Interviewer: The target is the HynD protein from Desulfovibrionaceae, with this sequence: MCLATPCKIVEFEDDDVARVQVGDSETFIKCVVMLLPEKPAIGEYVLVHAGFAINVVEEEEARKTIALLEEMTELTGVKPVGNTAFDLSE

The starting minibinder has this sequence: SHESRRLLREIERKLREIKRNLRELRPLLIRKGSERMLRYLIQIRRDVMRIYRHFKRNGATKAQIRFAISMLTFTISFQKRMIRVLN

Backbone model:
């Protein structure tokens, strides 16, 4: 489970579901993009929260958010992000 | 359904707890000089409020609602750890 984390759009499974890369990691998850005002493009960064893409963010802002999450990890000793699975089959 | 409404009320309760924890975190994070972290945590609550309104207006599967509850539970746990560390 995680706080809102920047992810990069790598592909779409359908009009509403994107496959995204979590931060700079080797972790890929699915998220729903229907709350965005426009469908994001492959390669764009989005903030993913509770399985939803909430905002499109610029790459620089995504990197600042990743750095902030690392700072929170140093502060607490616990990663604020981890593997997040959203099972769209249910 | 009754269960979906119960689960949505649980989201609402957790959002209220997140707000209370943010009220406690604000002076601690300002003292630490971490205003970006505070703004980020405030935005998380706003984002989840938007998702909650979407669920109420358009419906959501039980899986979507349970996933949101799990994420909020983690957020509250993380806030409490931050409060402990910063005090």
């Amino acid at each position: 489970m995680c706080l809102a984390t920047p992810c990069k759009i790598v592909e779409f499974e359908d009009d509403d579901v994107a496959r995204v890369q979590v931060g700079d990691s080797e972790t890929f998850i699915k998220c729903v993009v229907m709350l965005l005002p426009e469908k994001p493009a492959i390669g764009e960064y989005v903030l993913v929260h509770a399985g939803f893409a909430i905002n499109v963010v610029e790459e620089e802002e995504a990197r600042k958010t990743i750095a902030l999450l690392e700072e929170m990890t140093e502060l607490t000793g616990v990663k604020p992000v981890g593997n997040t699975a959203f099972d769209l089959s249910e | 359904s009754h269960e979906s409404r119960r689960l949505l009320r649980e989201i609402e309760r957790k959002l209220r707890e997140i707000k209370r924890n943010l009220r406690e975190l604000r002076p601690l994070l300002i003292r630490k000089g971490s205003e970006r972290m505070l703004r980020y945590l405030i935005q998380i609550r706003r984002d989840v409020m938007r998702i909650y309104r979407h669920f109420k207006r358009n419906g959501a599967t039980k899986a979507q609602i349970r996933f949101a509850i799990s994420m909020l539970t983690f957020t509250i746990s993380f806030q409490k750890r931050m409060i402990r560390v910063l005090n």

Designer: All the structures and binding effects here come from computation, not from measurement.

Interviewer: The first candidate makes the binder replacements V48→S + F67→E. V48 rests against target H49, while F67 touches target A50, G51, T84, A85 and F86. What happens?

Designer: The pair is predicted to boost binding, so this becomes the reference, the design that further edits build on and are compared with. S48 hydrogen-bonds to target H49, while E67 keeps only A50 of the ring's partners. A polar partner may suit that histidine, but neither replacement can be credited alone.

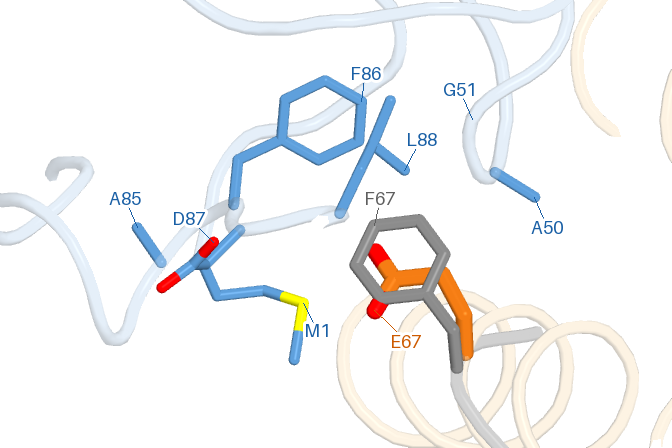
F67→E is shown with the old side chain in gray, the new one in orange, and target residues including A50, G51 and F86 in blue. These views use one predicted model apiece and draw its polar contacts as dashes; a bond that most other predictions lack is treated as absent in the text.

Interviewer: Binder M71 lies against target C2, L3, H49 and A50. What does M71→A do?

Designer: The modelled interaction gets stronger, and this is the new reference. Alanine touches just target A50. Elsewhere, binder Y40 gains contact with target A4, and binder D47 loses target H49. The methionine was probably too bulky for a spot so close to the target.

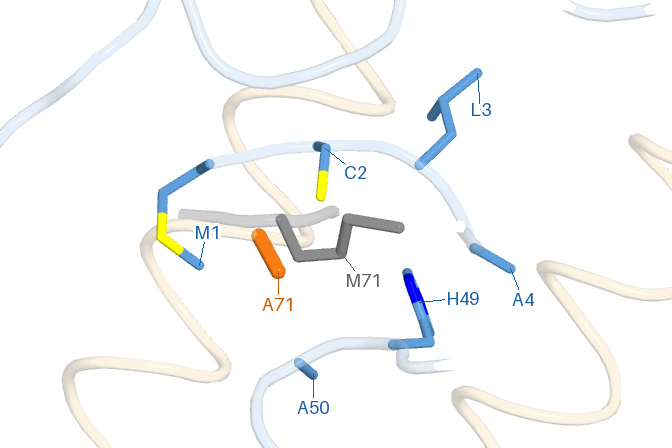
M71→A is shown beside target C2, L3, H49 and A50.

Interviewer: Binder S34 sits in a loop, with no lasting target contact. How about S34→K?

Designer: Predicted binding hardly moves, so the reference stays. The lysine forms a salt bridge with target E71, but an exposed charge pair may gain little over contact with water.

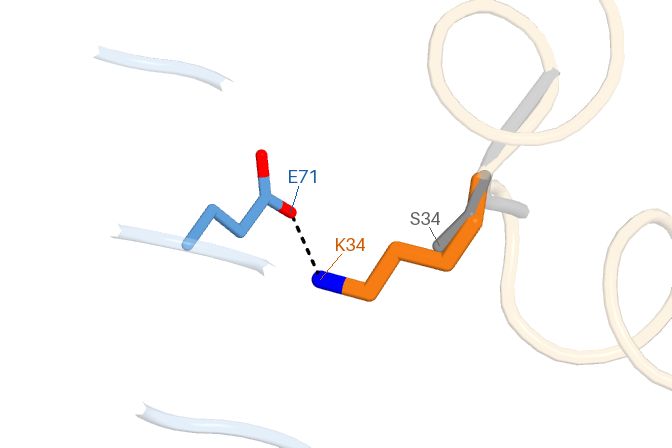
S34→K is shown with target E71.

Interviewer: In the binder's second helix, R50 hydrogen-bonds to the backbone of target I54. What follows from R50→I?

Designer: It is predicted to be harmless, but brings no gain and isn't kept. Isoleucine loses the bond and only grazes target L35. New hydrogen bonds, from binder Q43 to target N55 and binder E67 to the backbone of target G51, may compensate.

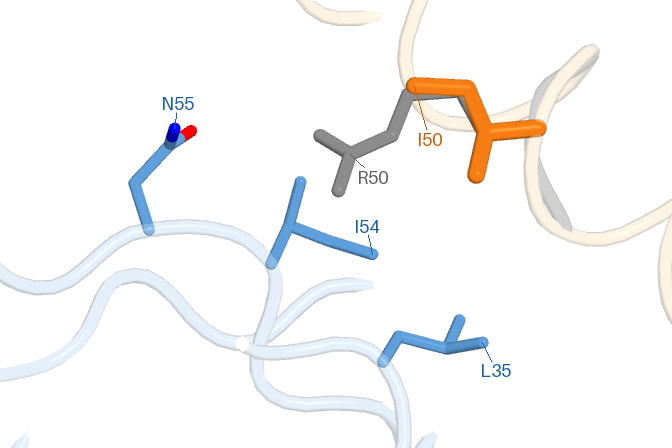
R50→I is shown near target L35, I54 and N55.

Interviewer: And M37→H + R50→E? Binder M37 touches target E71, M72 and L75, and R50 has that backbone bond.

Designer: This is predicted to diminish binding greatly, and it is dropped. H37 touches target L68, E71 and M72 and hydrogen-bonds to E71, but loses L75. E50 has no stable partner, and binder R36 switches its salt bridge from target E61 to E71. Histidine may suit this largely nonpolar patch poorly, or glutamate may be repelled by the acidic target. The two effects can't be separated.

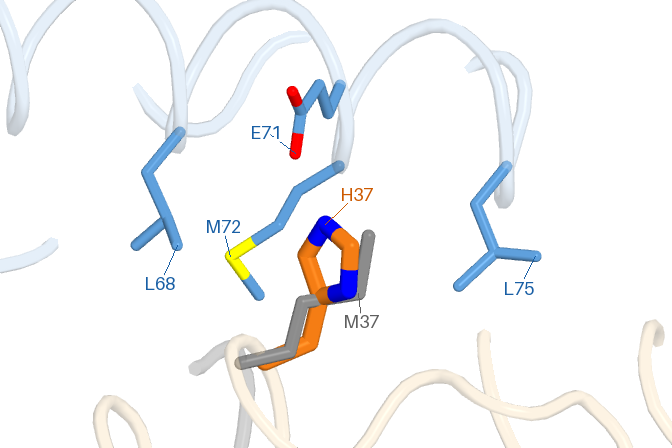
M37→H is shown against target L68, E71, M72 and L75.

Interviewer: Binder E67 touches target A50. What if it is shortened, with E67→D?

Designer: The change is computed to be neutral, so glutamate stays. Aspartate makes no persistent contact, suggesting that this one matters little. Binder R36 again loses its bridge to target E61, so that loss alone is unlikely to explain the previous result.

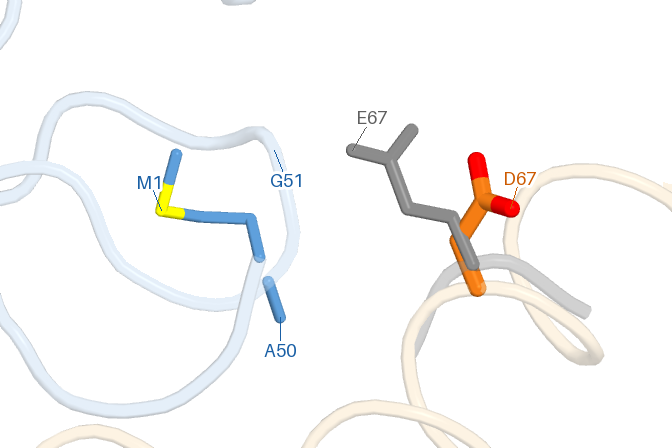
E67→D is shown near target M1, A50 and G51.

Interviewer: Next is I44→V + A68→L. Binder I44 contacts target L3 and A4, while A68 just brushes target A50. How does it fare?

Designer: It is computed to be favorable and becomes the reference. V44 only skims target L3, A4 and H49, while binder L68 settles against target A50. Binder M37 also gains target L68, and binder E67 bonds to the backbone of target G51. Trimming one helix and filling out the other may improve the fit, though each replacement's share is unknown.

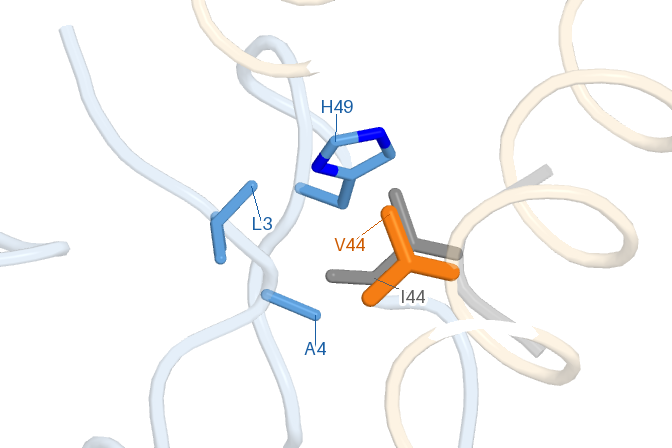
I44→V is shown beside target L3, A4 and H49.

Interviewer: In the binder's third helix, F74 covers target C2, L3, P80 and F86. What does F74→G do?

Designer: The modelled interaction stays about as strong, and the reference is unchanged. Glycine scarcely reaches target M1 and C2. The contacts don't explain why losing the whole ring costs so little.

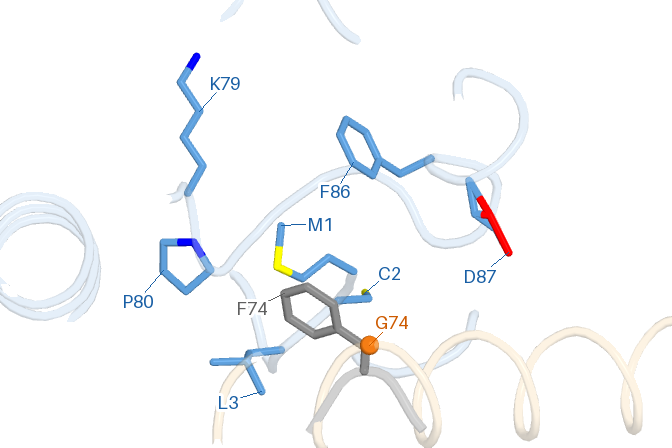
F74→G is shown among target C2, L3, P80 and F86.

Interviewer: Consider E67→V + V85→I. Binder E67 now touches target M1 and A50 besides bonding to G51, and V85 touches target L75.

Designer: Predicted binding is much the same, so neither is adopted. V67 keeps only target A50, while I85 reaches both target L75 and T76. A small loss and a small gain may cancel, or both may be unimportant.

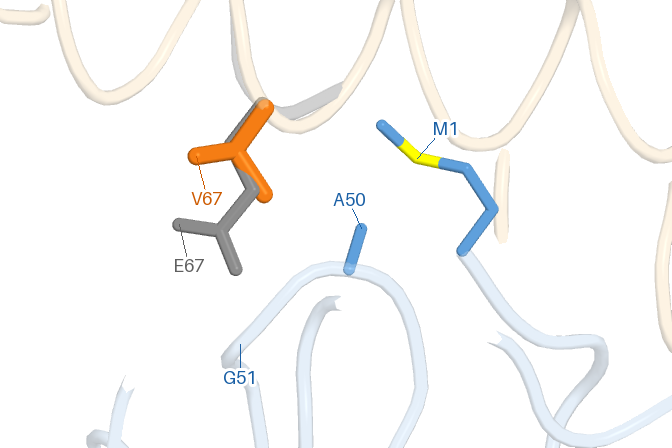
E67→V is shown with target M1, A50 and G51.

Interviewer: Binder H54 leans on target M34 and L35. What about H54→E?

Designer: It is predicted to be harmless but no help, so histidine remains. Glutamate holds on to target L35 and loses M34, which suggests that the M34 contact contributes little.

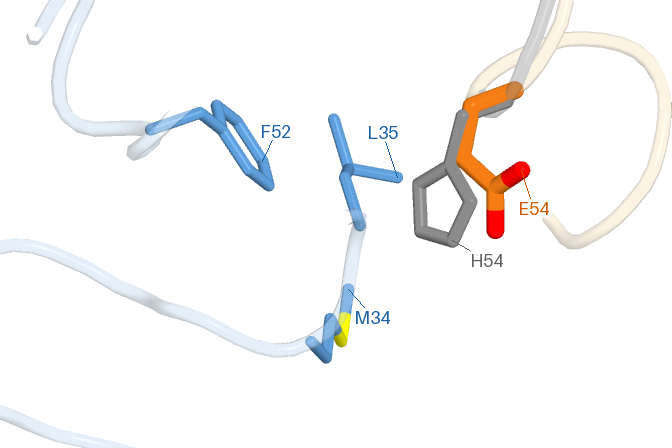
H54→E is shown near target M34, L35 and F52.

Interviewer: In this reference, binder R50 bonds to the backbones of target L35 and I54. How does R50→Y compare?

Designer: It comes out level in the prediction and isn't carried forward. Tyrosine trades those bonds for packing against target L35. As with isoleucine, the arginine's bonds look replaceable.

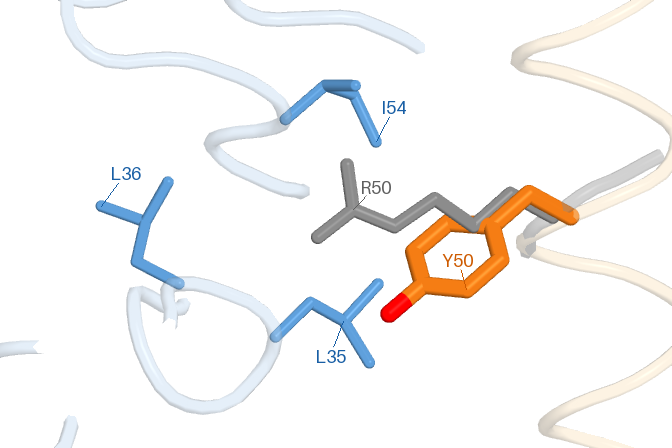
R50→Y is shown beside target L35, L36 and I54.

Interviewer: Binder S77 has no regular partner on the target. What comes of S77→F?

Designer: Computed binding is essentially unchanged, and serine stays. The ring reaches target V78, but a contact at the rim may bury too little surface to matter.

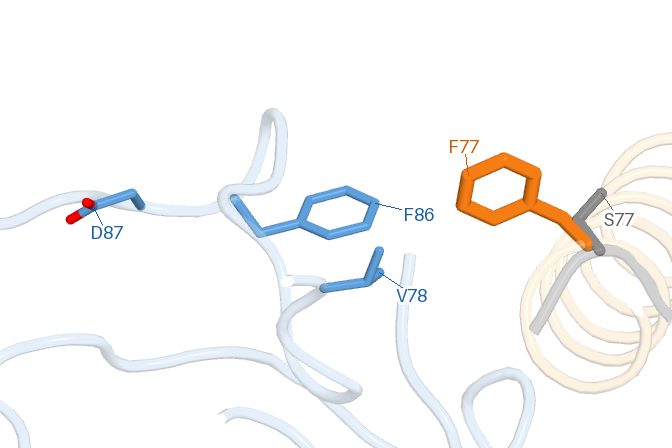
S77→F is shown with target V78, F86 and D87.

Interviewer: Now R36→L + A71→L. Binder R36 lies along target K64 and L68, and A71 meets target M1 and A50. What is the result?

Designer: The modelled interaction gets much weaker, and the pair is rejected. Binder L36 hardly reaches target L68. L71 contacts target M1, L3, H49 and A50, but binder E67 loses its bond to target G51, and binder K32 and F74 lose target L75 and C2, respectively. Crowding at position 71 would fit the earlier advantage of alanine over methionine, although removing the arginine may also contribute.

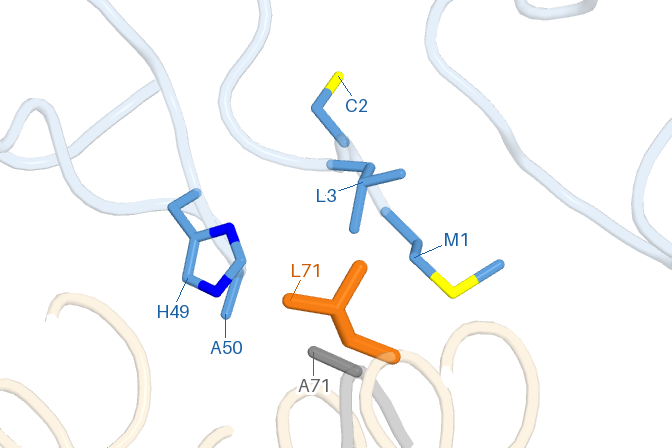
A71→L is shown among target M1, L3, H49 and A50.

Interviewer: What about I51→L + H54→Y? Binder I51 sits on target H49, F52 and I54, and H54 on target M34 and L35.

Designer: Together they are computed to be neutral, so the reference holds. L51 keeps only target F52, and Y54 only target L35. The binder's hydrogen bonds to the backbones of target L35 and G51 also go, while binder Q64 picks up target F52. The thinner contacts don't account for the even result.

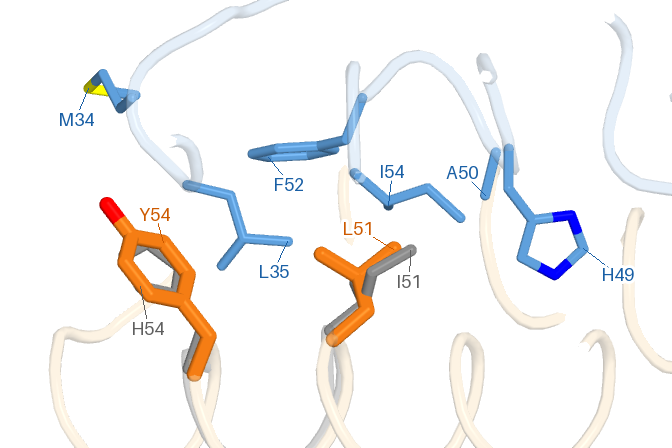
I51→L + H54→Y is shown with target M34, L35, H49, F52 and I54.

Interviewer: Take Y40→H + R81→E. Binder Y40 touches target L3, A4, T65, L68, L69 and M72, and bonds to the backbone of A4. Binder R81 touches target T76 and bonds to its backbone.

Designer: The pair is predicted to leave binding about where it was, and isn't kept. H40 bonds to the backbone of target L3 and touches target L68, while E81 rests on target T76 and V78. New packing of binder V44 on target L3 and binder M82 on target T76 may offset the losses.

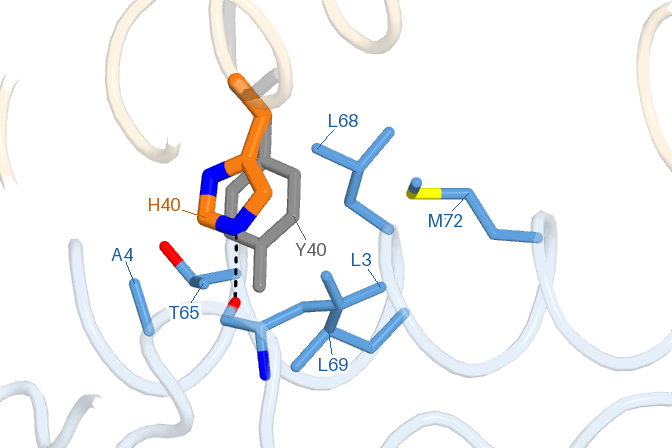
Y40→H is shown among target L3, A4, L68 and M72.

Interviewer: Binder D47 touches target I54. How does D47→I do?

Designer: The modelled interaction is no stronger or weaker to speak of, so aspartate stays. Isoleucine spreads across target L47, H49 and I54, but extra nonpolar contact here seems to add little.

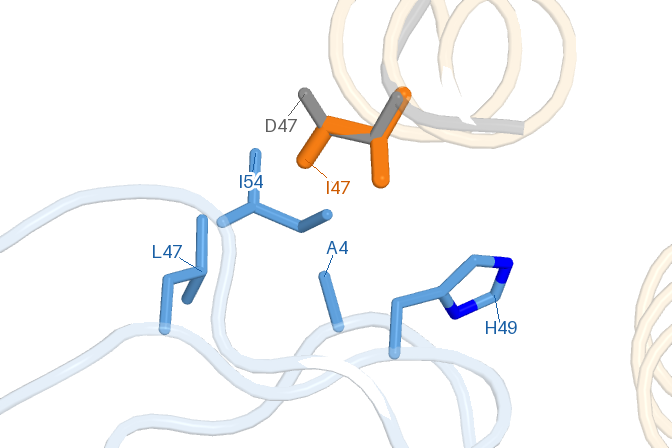
D47→I is shown beside target L47, H49 and I54.

Interviewer: Back to binder Y40, which spans from target L3 and A4 to the helix bearing L68 and M72. What does Y40→N do by itself?

Designer: It is predicted to be harmless, without displacing the reference. Asparagine keeps only target L68 and M72, and binder M37 loses target L68. Binder V44 again meets target L3, perhaps making up for some of the missing ring.

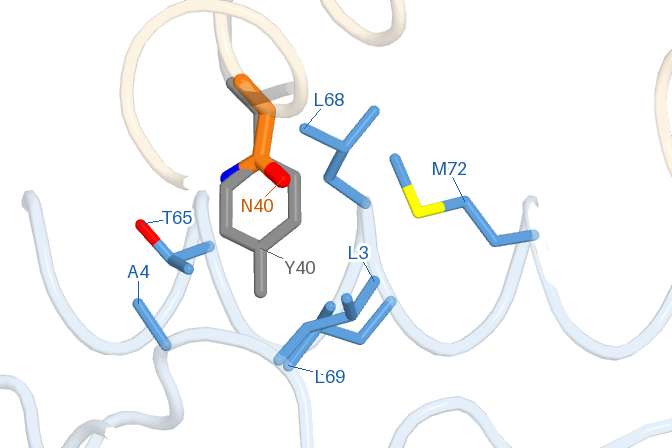
Y40→N is shown with target L3, A4, L68 and M72.

Interviewer: And D47→V, replacing the binder aspartate that rests on target I54?

Designer: Predicted binding is about equal, and the replacement is set aside. Valine touches target H49 and I54, while binder Q43 gains target L47 and binder V44 gains target L3. Like isoleucine, it suggests that this position has no particular need for a nonpolar side chain.

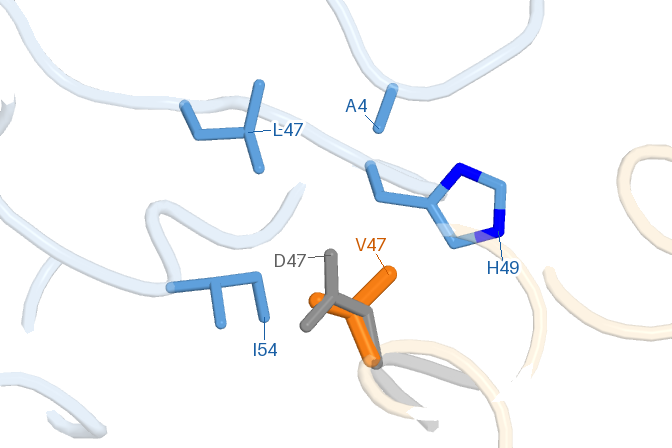
D47→V is shown near target L47, H49 and I54.

Interviewer: What of H54→F + F74→N? Binder H54 contacts target M34 and L35, and F74 contacts target C2, L3, P80 and F86.

Designer: The combination is computed to be neutral and isn't adopted. F54 adds target F52 to the histidine's partners, while N74 keeps only target C2. The effects could cancel, but the earlier candidates suggest that both positions are simply tolerant.

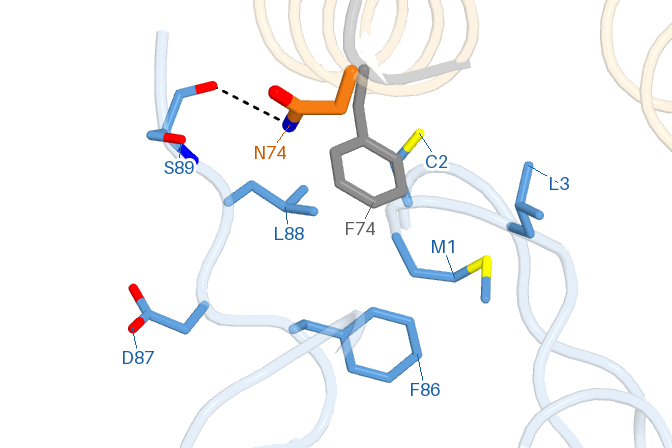
F74→N is shown among target M1, C2, L3 and F86.

Interviewer: Which design is best overall?

Designer: The one carrying I44→V + V48→S + F67→E + A68→L + M71→A, which is predicted to bind far better than the start. Its sequence is: SHESRRLLREIERKLREIKRNLRELRPLLIRKGSERMLRYLIQVRRDSMRIYRHFKRNGATKAQIRELISALTFTISFQKRMIRVLN

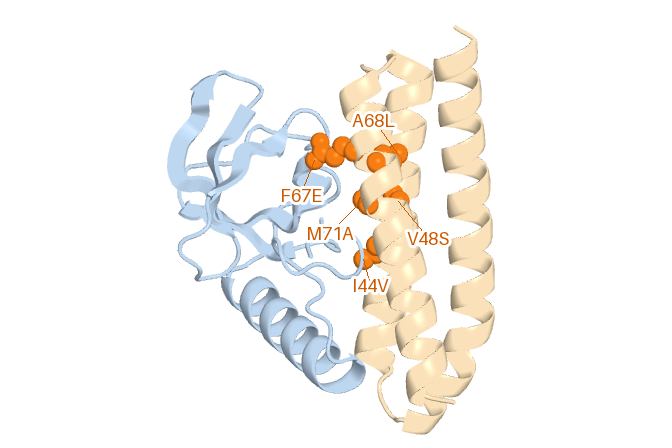
The whole final complex is shown with the target in pale blue, the binder in pale orange, and side chains that differ from the start as orange spheres.

Interviewer: So what does this target want from a binder?

Designer: The predictions favor a mostly nonpolar face, formed by the binder's second and third helices, that fits without crowding. Binder M37, Y40, L41, F78, V85 and L86 cover the target helix around M72 and L75, while binder I51 and F55 meet target F52. Of these, L41, F55, F78 and L86 are never varied, so their importance is inferred from contacts alone.

The clearest preference is for a small side chain at binder position 71, facing target A50, where alanine alone is predicted to be helpful. The other gains come in pairs: a serine at 48 that bonds to target H49 together with glutamate in place of the ring at 67, and a smaller valine at 44 together with a larger leucine at 68.

Interviewer: And where is there freedom, and what should be avoided?

Designer: Binder positions 34, 40, 47, 54, 74 and 77 accept quite different side chains with little predicted effect. Position 67 also takes aspartate, and position 50 takes isoleucine or tyrosine. A long list of contacts therefore doesn't make a residue essential, and adding contacts doesn't ensure a gain.

The predictions strongly disfavor two combinations: histidine at 37 with glutamate at 50, and leucines at both 36 and 71. Since neither pair is separated, the cautious reading is to keep binder M37 and R36, avoid an acid at 50, and keep 71 small.